Target, protein TonB: MSFLRSATVLAASLMIALAAHAAPKIVKKVPPDFPAEASKKGISTGVVKAKLVIEADGKVSDVEIVEAEPKRVFDRAVKAALMEWKFEPGEKTSHEVKLVFKNED

Starting nanobody, numbered sequentially along its chain: QVQLQESGGGLVQAGGSLRLSCAASGGTSSIKGMAWFRQAPGKAREFAAGINVVYGYTDYEDSVKGRFTISRDNAKNTMYLQMNSLKPEDTAVYYCAAKVADPWWISTLPSEYDYWGKGTQVTVSS

Structure prediction before any mutation:
């Protein structure tokens, strides 16, 4: 009797361990604003790669800038926008995004 | 409706090269971004490379960066993936995907892509 319970628990543990990590699904996305300071400097385009920490309730709790071109121009706009993003609830995870800026002022 | 057709897959020795093509047809003027995803046996479909159709910016998964190059011929509505220095780990079905919204975002999320091809097999032998 006891070894059957142990086998059942082990099988359940393996099923949990084999569960695929599904890509998170976005519920709310907010485009970043083009910074006025960049426009004043004649900077018309940019690209930023950032890493988001997505909490179990789907909220973004942290944004780390991984790559940016030009550097330190679009970082604050990216952080402000990504902190407003929301995902479907799930396990806490992280994800990388790449945002593209164009001057439409 | 946008329709996507992949080609160029096959069997190749490790260290070799392949060039994948994705021909788009139908309402192609609506396409804002395109990407290659890949799915190895027993694994989830994962982002490999993406391109912003409007401005030409690209993004790559770390494991393919420097080895794979994504490009697009706007006149032919065809996206390409040049795959160099291929490894057995690159063995997967490669899917072409297209999105019609959010040109400000090169998405790595499959759920953000509206149209998908049927996939092309790439097999890299050791």
């Amino acid at each position: 009797m006891s070894f059957l319970r142990s086998a059942t628990v082990l099988a359940a543990s393996l099923m949990i361990a084999l569960a695929a990590h599904a890509a998170p699904k976005i519920v709310k996305k907010v485009p970043p604003d083009f910074p006025a300071e960049a426009s004043k400097k004649g900077i018309s385009t940019g690209v930023v790669k950032a890493k988001l920490v997505i909490e179990a309730d789907g909220k973004v709790s942290d944004v780390e800038i991984v790559e940016a071109e030009p550097k330190r121009v679009f970082d604050r706009a990216v952080k402000a926008a990504l902190m407003e993003w929301k995902f479907e609830p799930g396990e806490k995870t992280s994800h990388e995004v790449k945002l593209v800026f164009k001057n439409e002022d | 409706q946008v329709q996507l057709q992949e080609s160029g897959g096959g069997l190749v020795q490790a260290g070799g090269s392949l060039r994948l093509s994705c021909a788009a047809s139908g309402g192609t003027s609506s396409i804002k971004g395109m990407a290659w995803f890949r799915q190895a046996p027993g694994k989830a479909r994962e982002f490999a490379a993406g391109i912003n159709v409007v401005y030409g910016y690209t993004d790559y998964e770390d494991s393919v960066k420097g080895r794979f190059t994504i490009s697009r011929d706007n006149a032919k509505n065809t996206m390409y993936l040049q795959m160099n220095s291929l490894k057995p780990e690159d063995t997967a079905v490669y899917y072409c995907a297209a999105k019609v919204a959010d040109p400000w975002w090169i998405s790595t999320l499959p759920s953000e892509y509206d149209y998908w091809g049927k996939g092309t097999q790439v097999t890299v032998s050791s």

All structures and binding outcomes here are computed predictions, with no experiment behind them.

## Step 1: T108K

Thr108, in the binder's CDR3, hydrogen-bonds to TonB's His95 and the backbone of Glu96. If T108K goes ahead, the parent, here the starting design, is predicted to remain by far the better binder. The variant cannot be placed reliably. Lysine probably cannot reproduce the short-range hydrogen bonding of threonine.

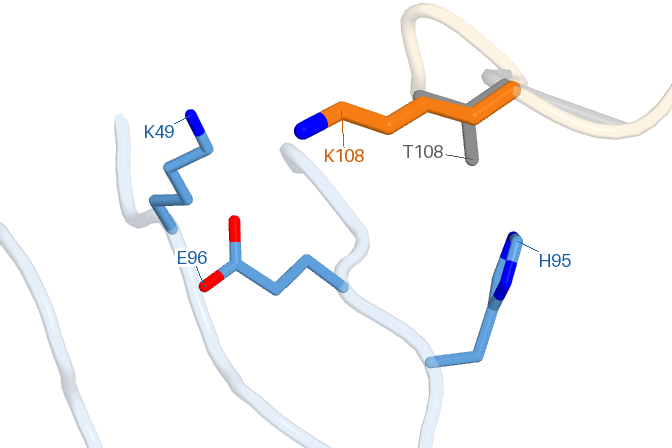
T108K laid onto the parent's pose, with the old side chain gray, the new one orange, and TonB's Lys49, His95 and Glu96 blue. Dashes in these pictures mark polar contacts in a single prediction; the description keeps to bonds found in a majority of the models.

## Step 2: L109R

Leu109 in CDR3 rests against TonB's Pro24 and His95. Relative to the parent, L109R makes the predicted interaction much weaker. No dependable pose emerges, plausibly because a long, charged side chain suits this partly nonpolar patch poorly.

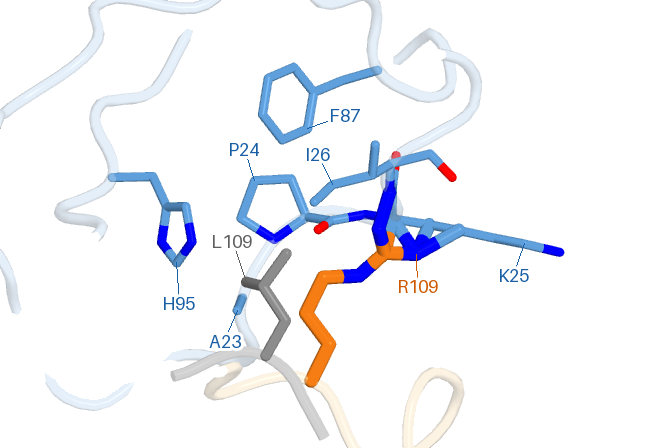
L109R with TonB's Pro24, Ile26, Phe87 and His95.

## Step 3: N52R

Asn52 in CDR2 only grazes TonB's Val100. N52R makes predicted binding much weaker. The model settles on no convincing arrangement. With so little contact to lose, the likely problem is what arginine brings, perhaps its positive charge near a lysine-rich target surface.

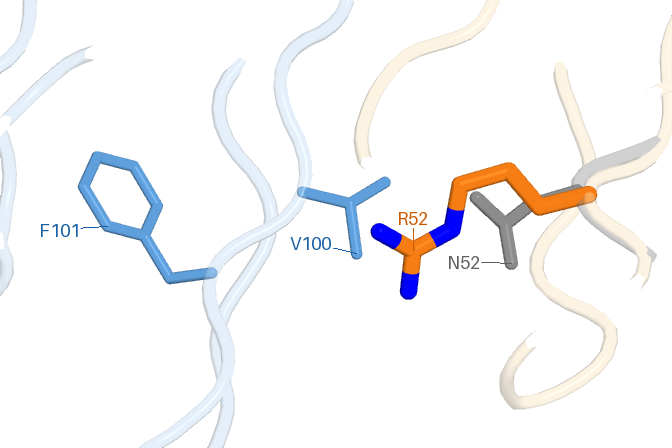
N52R laid onto the parent's pose, with TonB's Val100 and Phe101.

## Step 4: Y113F

Y113F removes the hydroxyl from Tyr113, a CDR3 residue with no stable contact to TonB. The mutation is likely an improvement, and the variant becomes the parent. Phe113 also stays off the target, while the binder's Trp104 gains contact with TonB's Val30. The loop may settle differently, though any such effect is indirect.

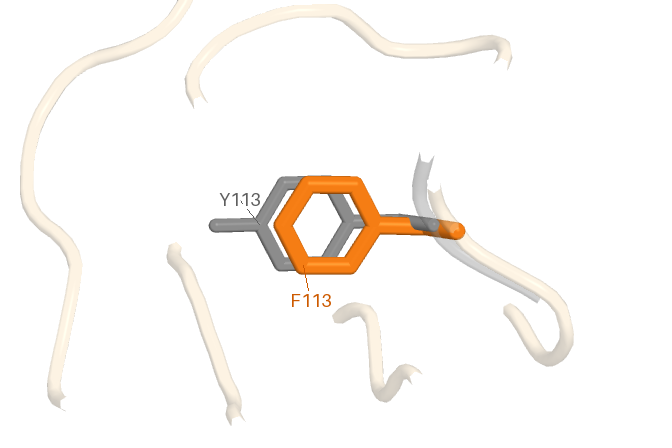
Y113F, with no TonB residue close enough to be drawn.

## Step 5: L109V

In this parent, the binder's Leu109 lies against TonB's Pro24, Ile26 and His95. If L109V goes ahead, the parent is expected to stay the better binder. Valine only brushes those residues, along with TonB's Ala23 and Lys25. It keeps the nonpolar character but appears too short to fill the site.

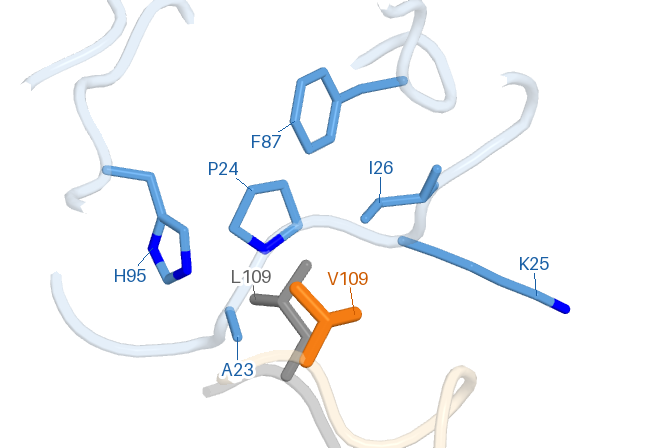
L109V with TonB's Ala23, Pro24, Lys25, Ile26 and His95.

## Step 6: D59I

Asp59 in CDR2 forms salt bridges with TonB's Lys49 and Lys98. Relative to the parent, D59I makes the modelled interaction much weaker. Isoleucine touches TonB's Lys98 and Val100 but cannot pair with a charge, and the salt bridge from framework Lys65 to TonB's Glu67 also disappears. Nonpolar contact seems a poor substitute for charge pairing here.

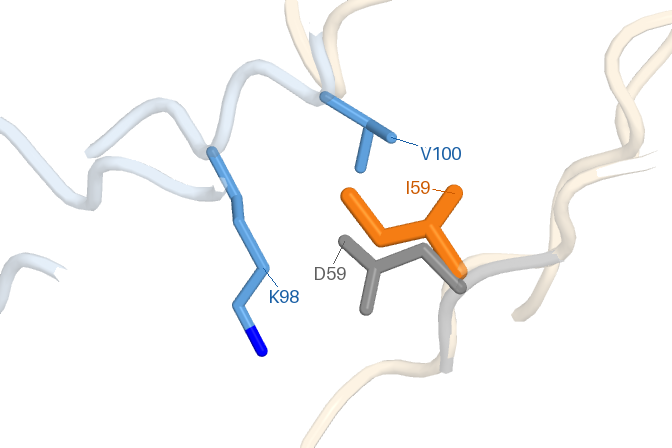
D59I with TonB's Lys98 and Val100, the parent laid onto the variant's pose.

## Step 7: Y55D

Tyr55 in CDR2 leans on TonB's Val100 and Lys102. Y55D is predicted to make binding much weaker. The variant's position on the target is uncertain. Although aspartate could in principle pair with lysine, it probably cannot replace the broad surface of the ring.

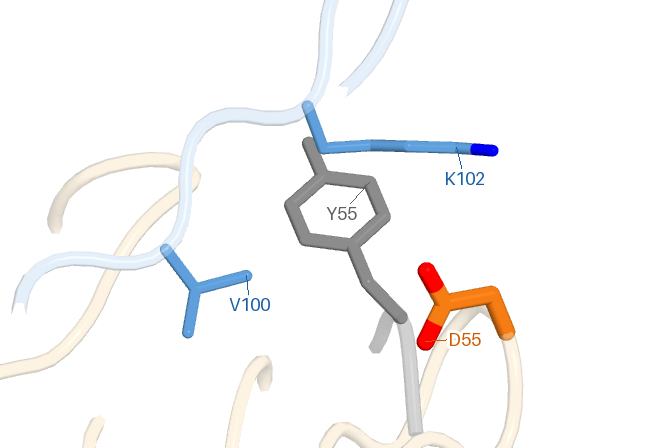
Y55D with TonB's Val100 and Lys102.

## Step 8: W105L

Trp105 in CDR3 sits against TonB's Ile26, Trp85, Val97 and Leu99. W105L is likely an improvement, and it joins Y113F in the parent. Leucine keeps only the contacts with Trp85 and Leu99, while the binder's Ile106 now reaches TonB's Val100. A smaller hydrophobic residue may let the neighbouring stretch of loop sit more snugly.

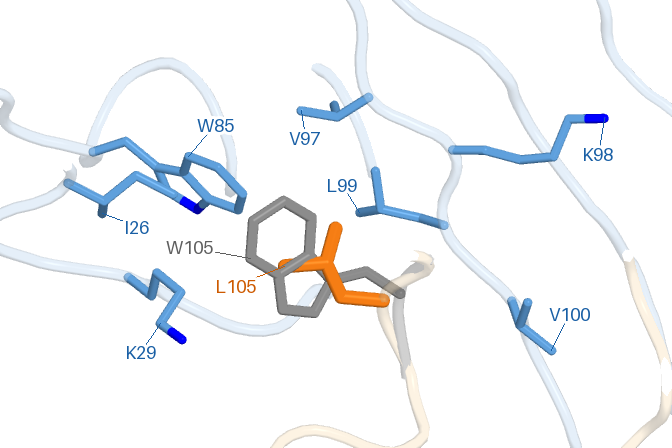
W105L with TonB's Ile26, Trp85, Val97, Leu99 and Val100.

## Step 9: Y57G

Tyr57 in CDR2 covers TonB's Val47 and Val100. If Y57G goes ahead, the variant is predicted to roughly match the parent, which stays unchanged. Glycine makes no lasting contact, and the binder's Asp59 loses its salt bridge to TonB's Lys98. The contacts do not explain why these losses cost so little.

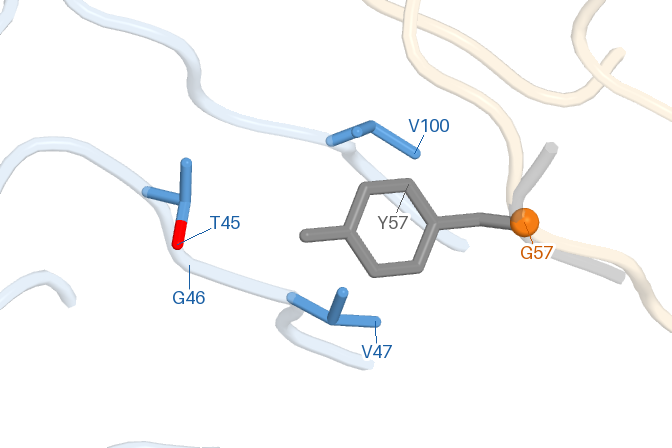
Y57G with TonB's Thr45, Gly46, Val47 and Val100.

## Step 10: P103I

Pro103 in CDR3 makes only glancing contact with TonB's Val100. Relative to the parent, P103I leaves the computed interaction about as strong, and it is not kept. Isoleucine meets Val100 just as lightly, suggesting that neither side chain contributes much.

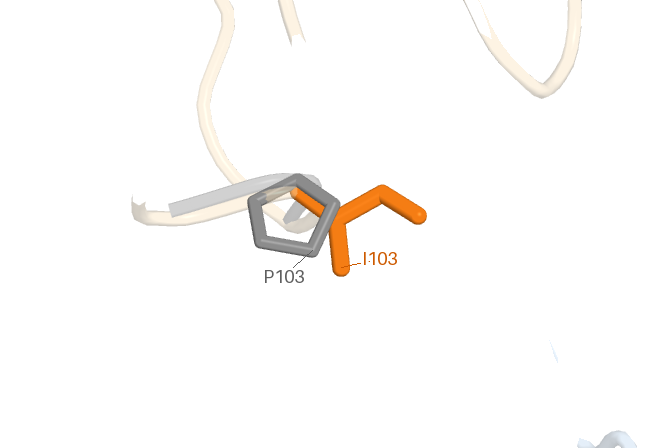
P103I, with no TonB residue near enough to show.

## Step 11: P110Y

Pro110 in CDR3 skims TonB's Ala23. P110Y makes little difference to predicted binding, so proline stays. Tyrosine finds no consistent partner on the target, probably because this position lies at the rim of the interface.

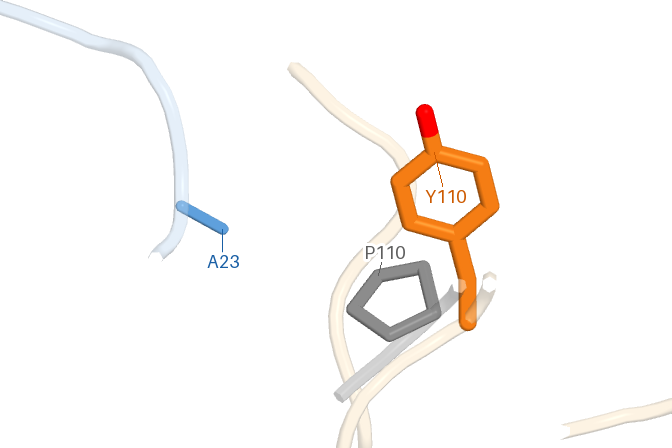
P110Y with TonB's Ala23.

## Step 12: L109I

L109I shifts the branch point of the binder's Leu109, which contacts TonB's Pro24, Ile26 and His95. It is likely a wash, and leucine is retained. Isoleucine meets TonB's Ile26 and Phe87. Elsewhere, the binder's Asp59 settles against TonB's Lys49, and the binder's Thr108 regains its hydrogen bond to the target's Glu96 backbone. Taken with the valine and arginine results, this suggests a need for a nonpolar side chain of about leucine's size.

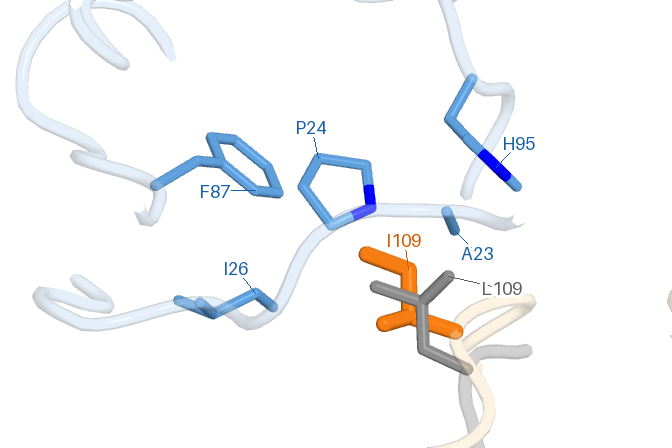
L109I with TonB's Pro24, Ile26, Phe87 and His95.

## Step 13: T58D

Thr58 in CDR2 hydrogen-bonds through its backbone to TonB's Lys98. If T58D goes ahead, the variant is expected to bind about as well as the parent, so it is not carried forward. Aspartate keeps the same bond and adds no salt bridge. A main-chain contact presumably depends little on the side chain.

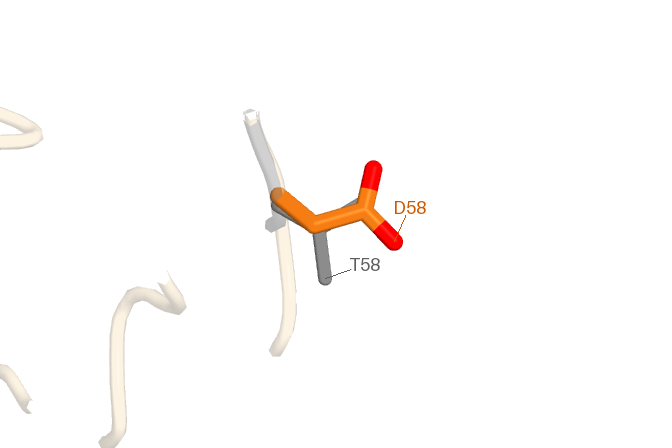
T58D, with no TonB residue close enough to appear.

## Step 14: N52F

N52F puts an aromatic ring in place of the binder's Asn52, which lightly touches TonB's Val100. Relative to the parent, the predicted interaction is neither clearly stronger nor weaker, and asparagine stays. Phe52 has no stable target contact, but the interface shifts. The binder's Val54, Tyr55 and Leu105 gain contact with TonB's Val100, Thr45 and Lys29, respectively. Its Tyr55 and Thr58 lose hydrogen bonds to TonB's Glu104 and Lys98, and its Asp59 loses the salt bridge to TonB's Lys49. These changes may cancel out, and bulk alone seems unlikely to explain the earlier arginine result.

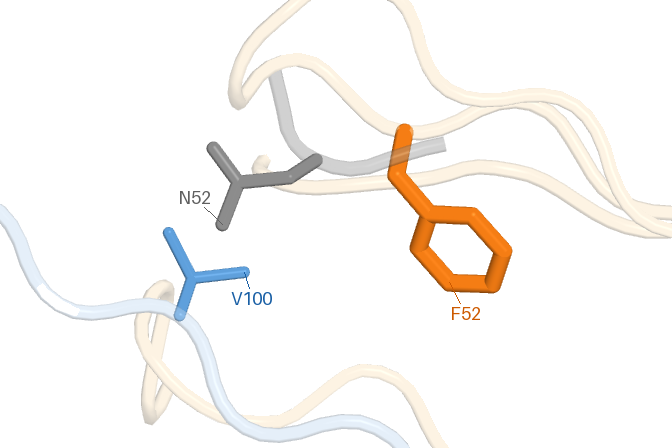
N52F with TonB's Val100.

## Step 15: E112H

Glu112 in CDR3 lies against TonB's Ile26 and Lys29, forming a salt bridge with the latter. E112H makes modelled binding much weaker. Histidine retains only the Ile26 contact. The binder's Trp104 and Leu109 also lose touch with TonB's Lys29 and Ile26, respectively, although its Thr108 recovers the bond to TonB's Glu96 backbone. The charge pair probably helps hold this whole part of CDR3 in place.

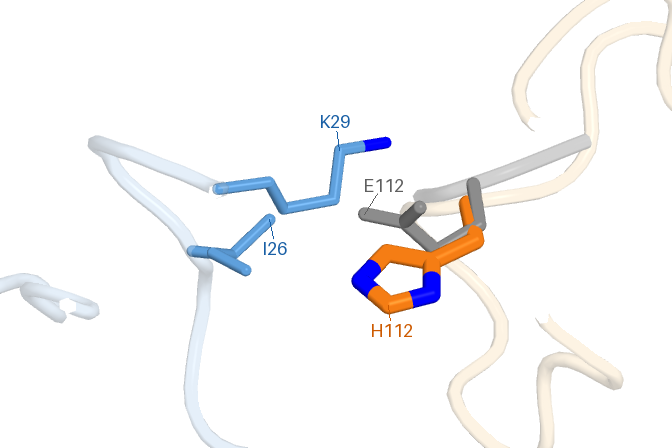
E112H with TonB's Ile26 and Lys29.

## Step 16: W104F

Trp104 in CDR3 spreads across TonB's Lys29, Val30, Pro31, Pro32, Trp85 and Leu99, and its backbone hydrogen-bonds to that of TonB's Val100. W104F is likely a wash and is not adopted. Phenylalanine keeps the proline contacts and the backbone bond, which may be the essential part of this position's role.

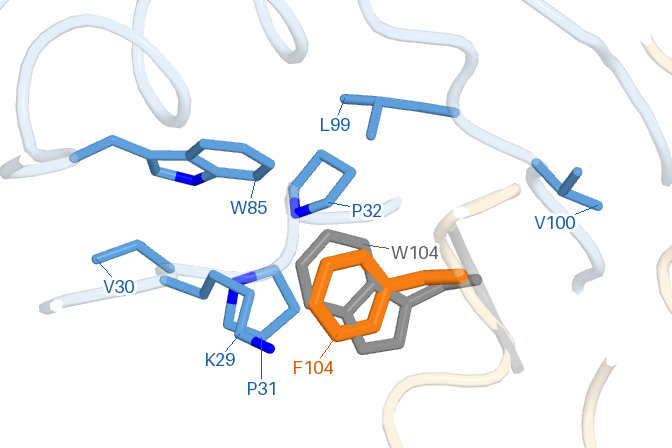
W104F with TonB's Lys29, Pro31, Pro32, Trp85, Leu99 and Val100.

## Step 17: W104Y

W104Y replaces the same binder tryptophan, which spans TonB's Lys29 to Pro32, Trp85 and Leu99. If it goes ahead, the variant is predicted to roughly match the parent, so tryptophan remains. Tyrosine contacts TonB's Pro31, Pro32 and Leu99 and preserves the backbone bond to Val100. A smaller aromatic ring again appears sufficient.

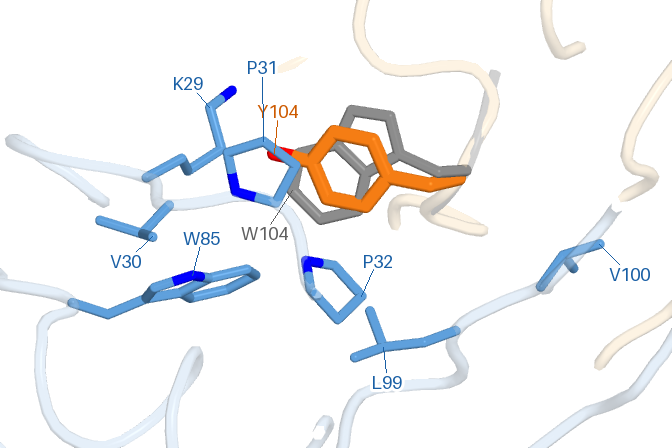
W104Y with TonB's Lys29, Pro31, Pro32, Trp85, Leu99 and Val100.

## The resulting design

The best design carries Y113F/W105L. Its interface is modelled with confidence, and it is predicted to bind far better than the starting nanobody.

Final sequence: QVQLQESGGGLVQAGGSLRLSCAASGGTSSIKGMAWFRQAPGKAREFAAGINVVYGYTDYEDSVKGRFTISRDNAKNTMYLQMNSLKPEDTAVYYCAAKVADPWLISTLPSEFDYWGKGTQVTVSS

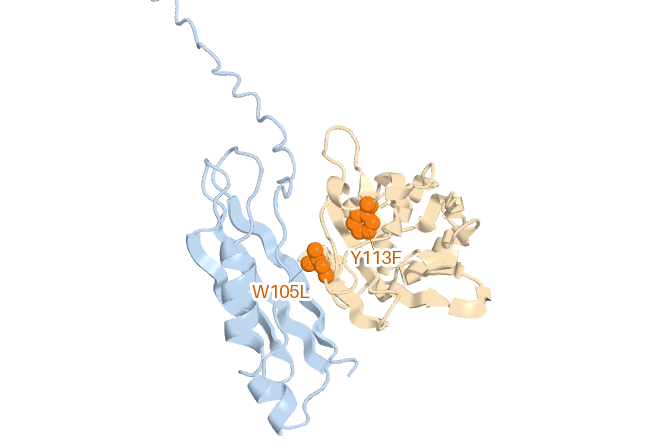
The final complex, with TonB pale blue, the binder pale orange and the Y113F/W105L side chains as orange spheres.

## What TonB wants from a binder

The predictions favor a CDR3 whose backbone at positions 104 and 106 pairs with TonB's strand at Val100 and Lys98, supported by nonpolar side chains. Binder position 104 accepts tryptophan, phenylalanine or tyrosine against the target's Pro31 and Pro32. At 105, leucine is preferred to tryptophan beside TonB's Trp85 and Leu99, and 109 suits leucine or isoleucine near TonB's Ile26. Away from the contact surface, phenylalanine is favored over tyrosine at 113.

They also favor acidic residues facing the target's lysines, with the binder's Asp59 opposite Lys49 and Lys98, and its Glu112 opposite Lys29. The binder's Tyr55 ring and small, polar Thr108 look worth keeping too, although each of these four positions is tested with only one replacement. Binder positions 57, 58, 103 and 110 tolerate the mutations tried, without predicted gain.

The models argue against removing either acid, shortening Leu109 to valine, or trading Tyr55 for aspartate. They likewise disfavor new positive charge on the binder at 52, 108 or 109, facing a surface already rich in lysine.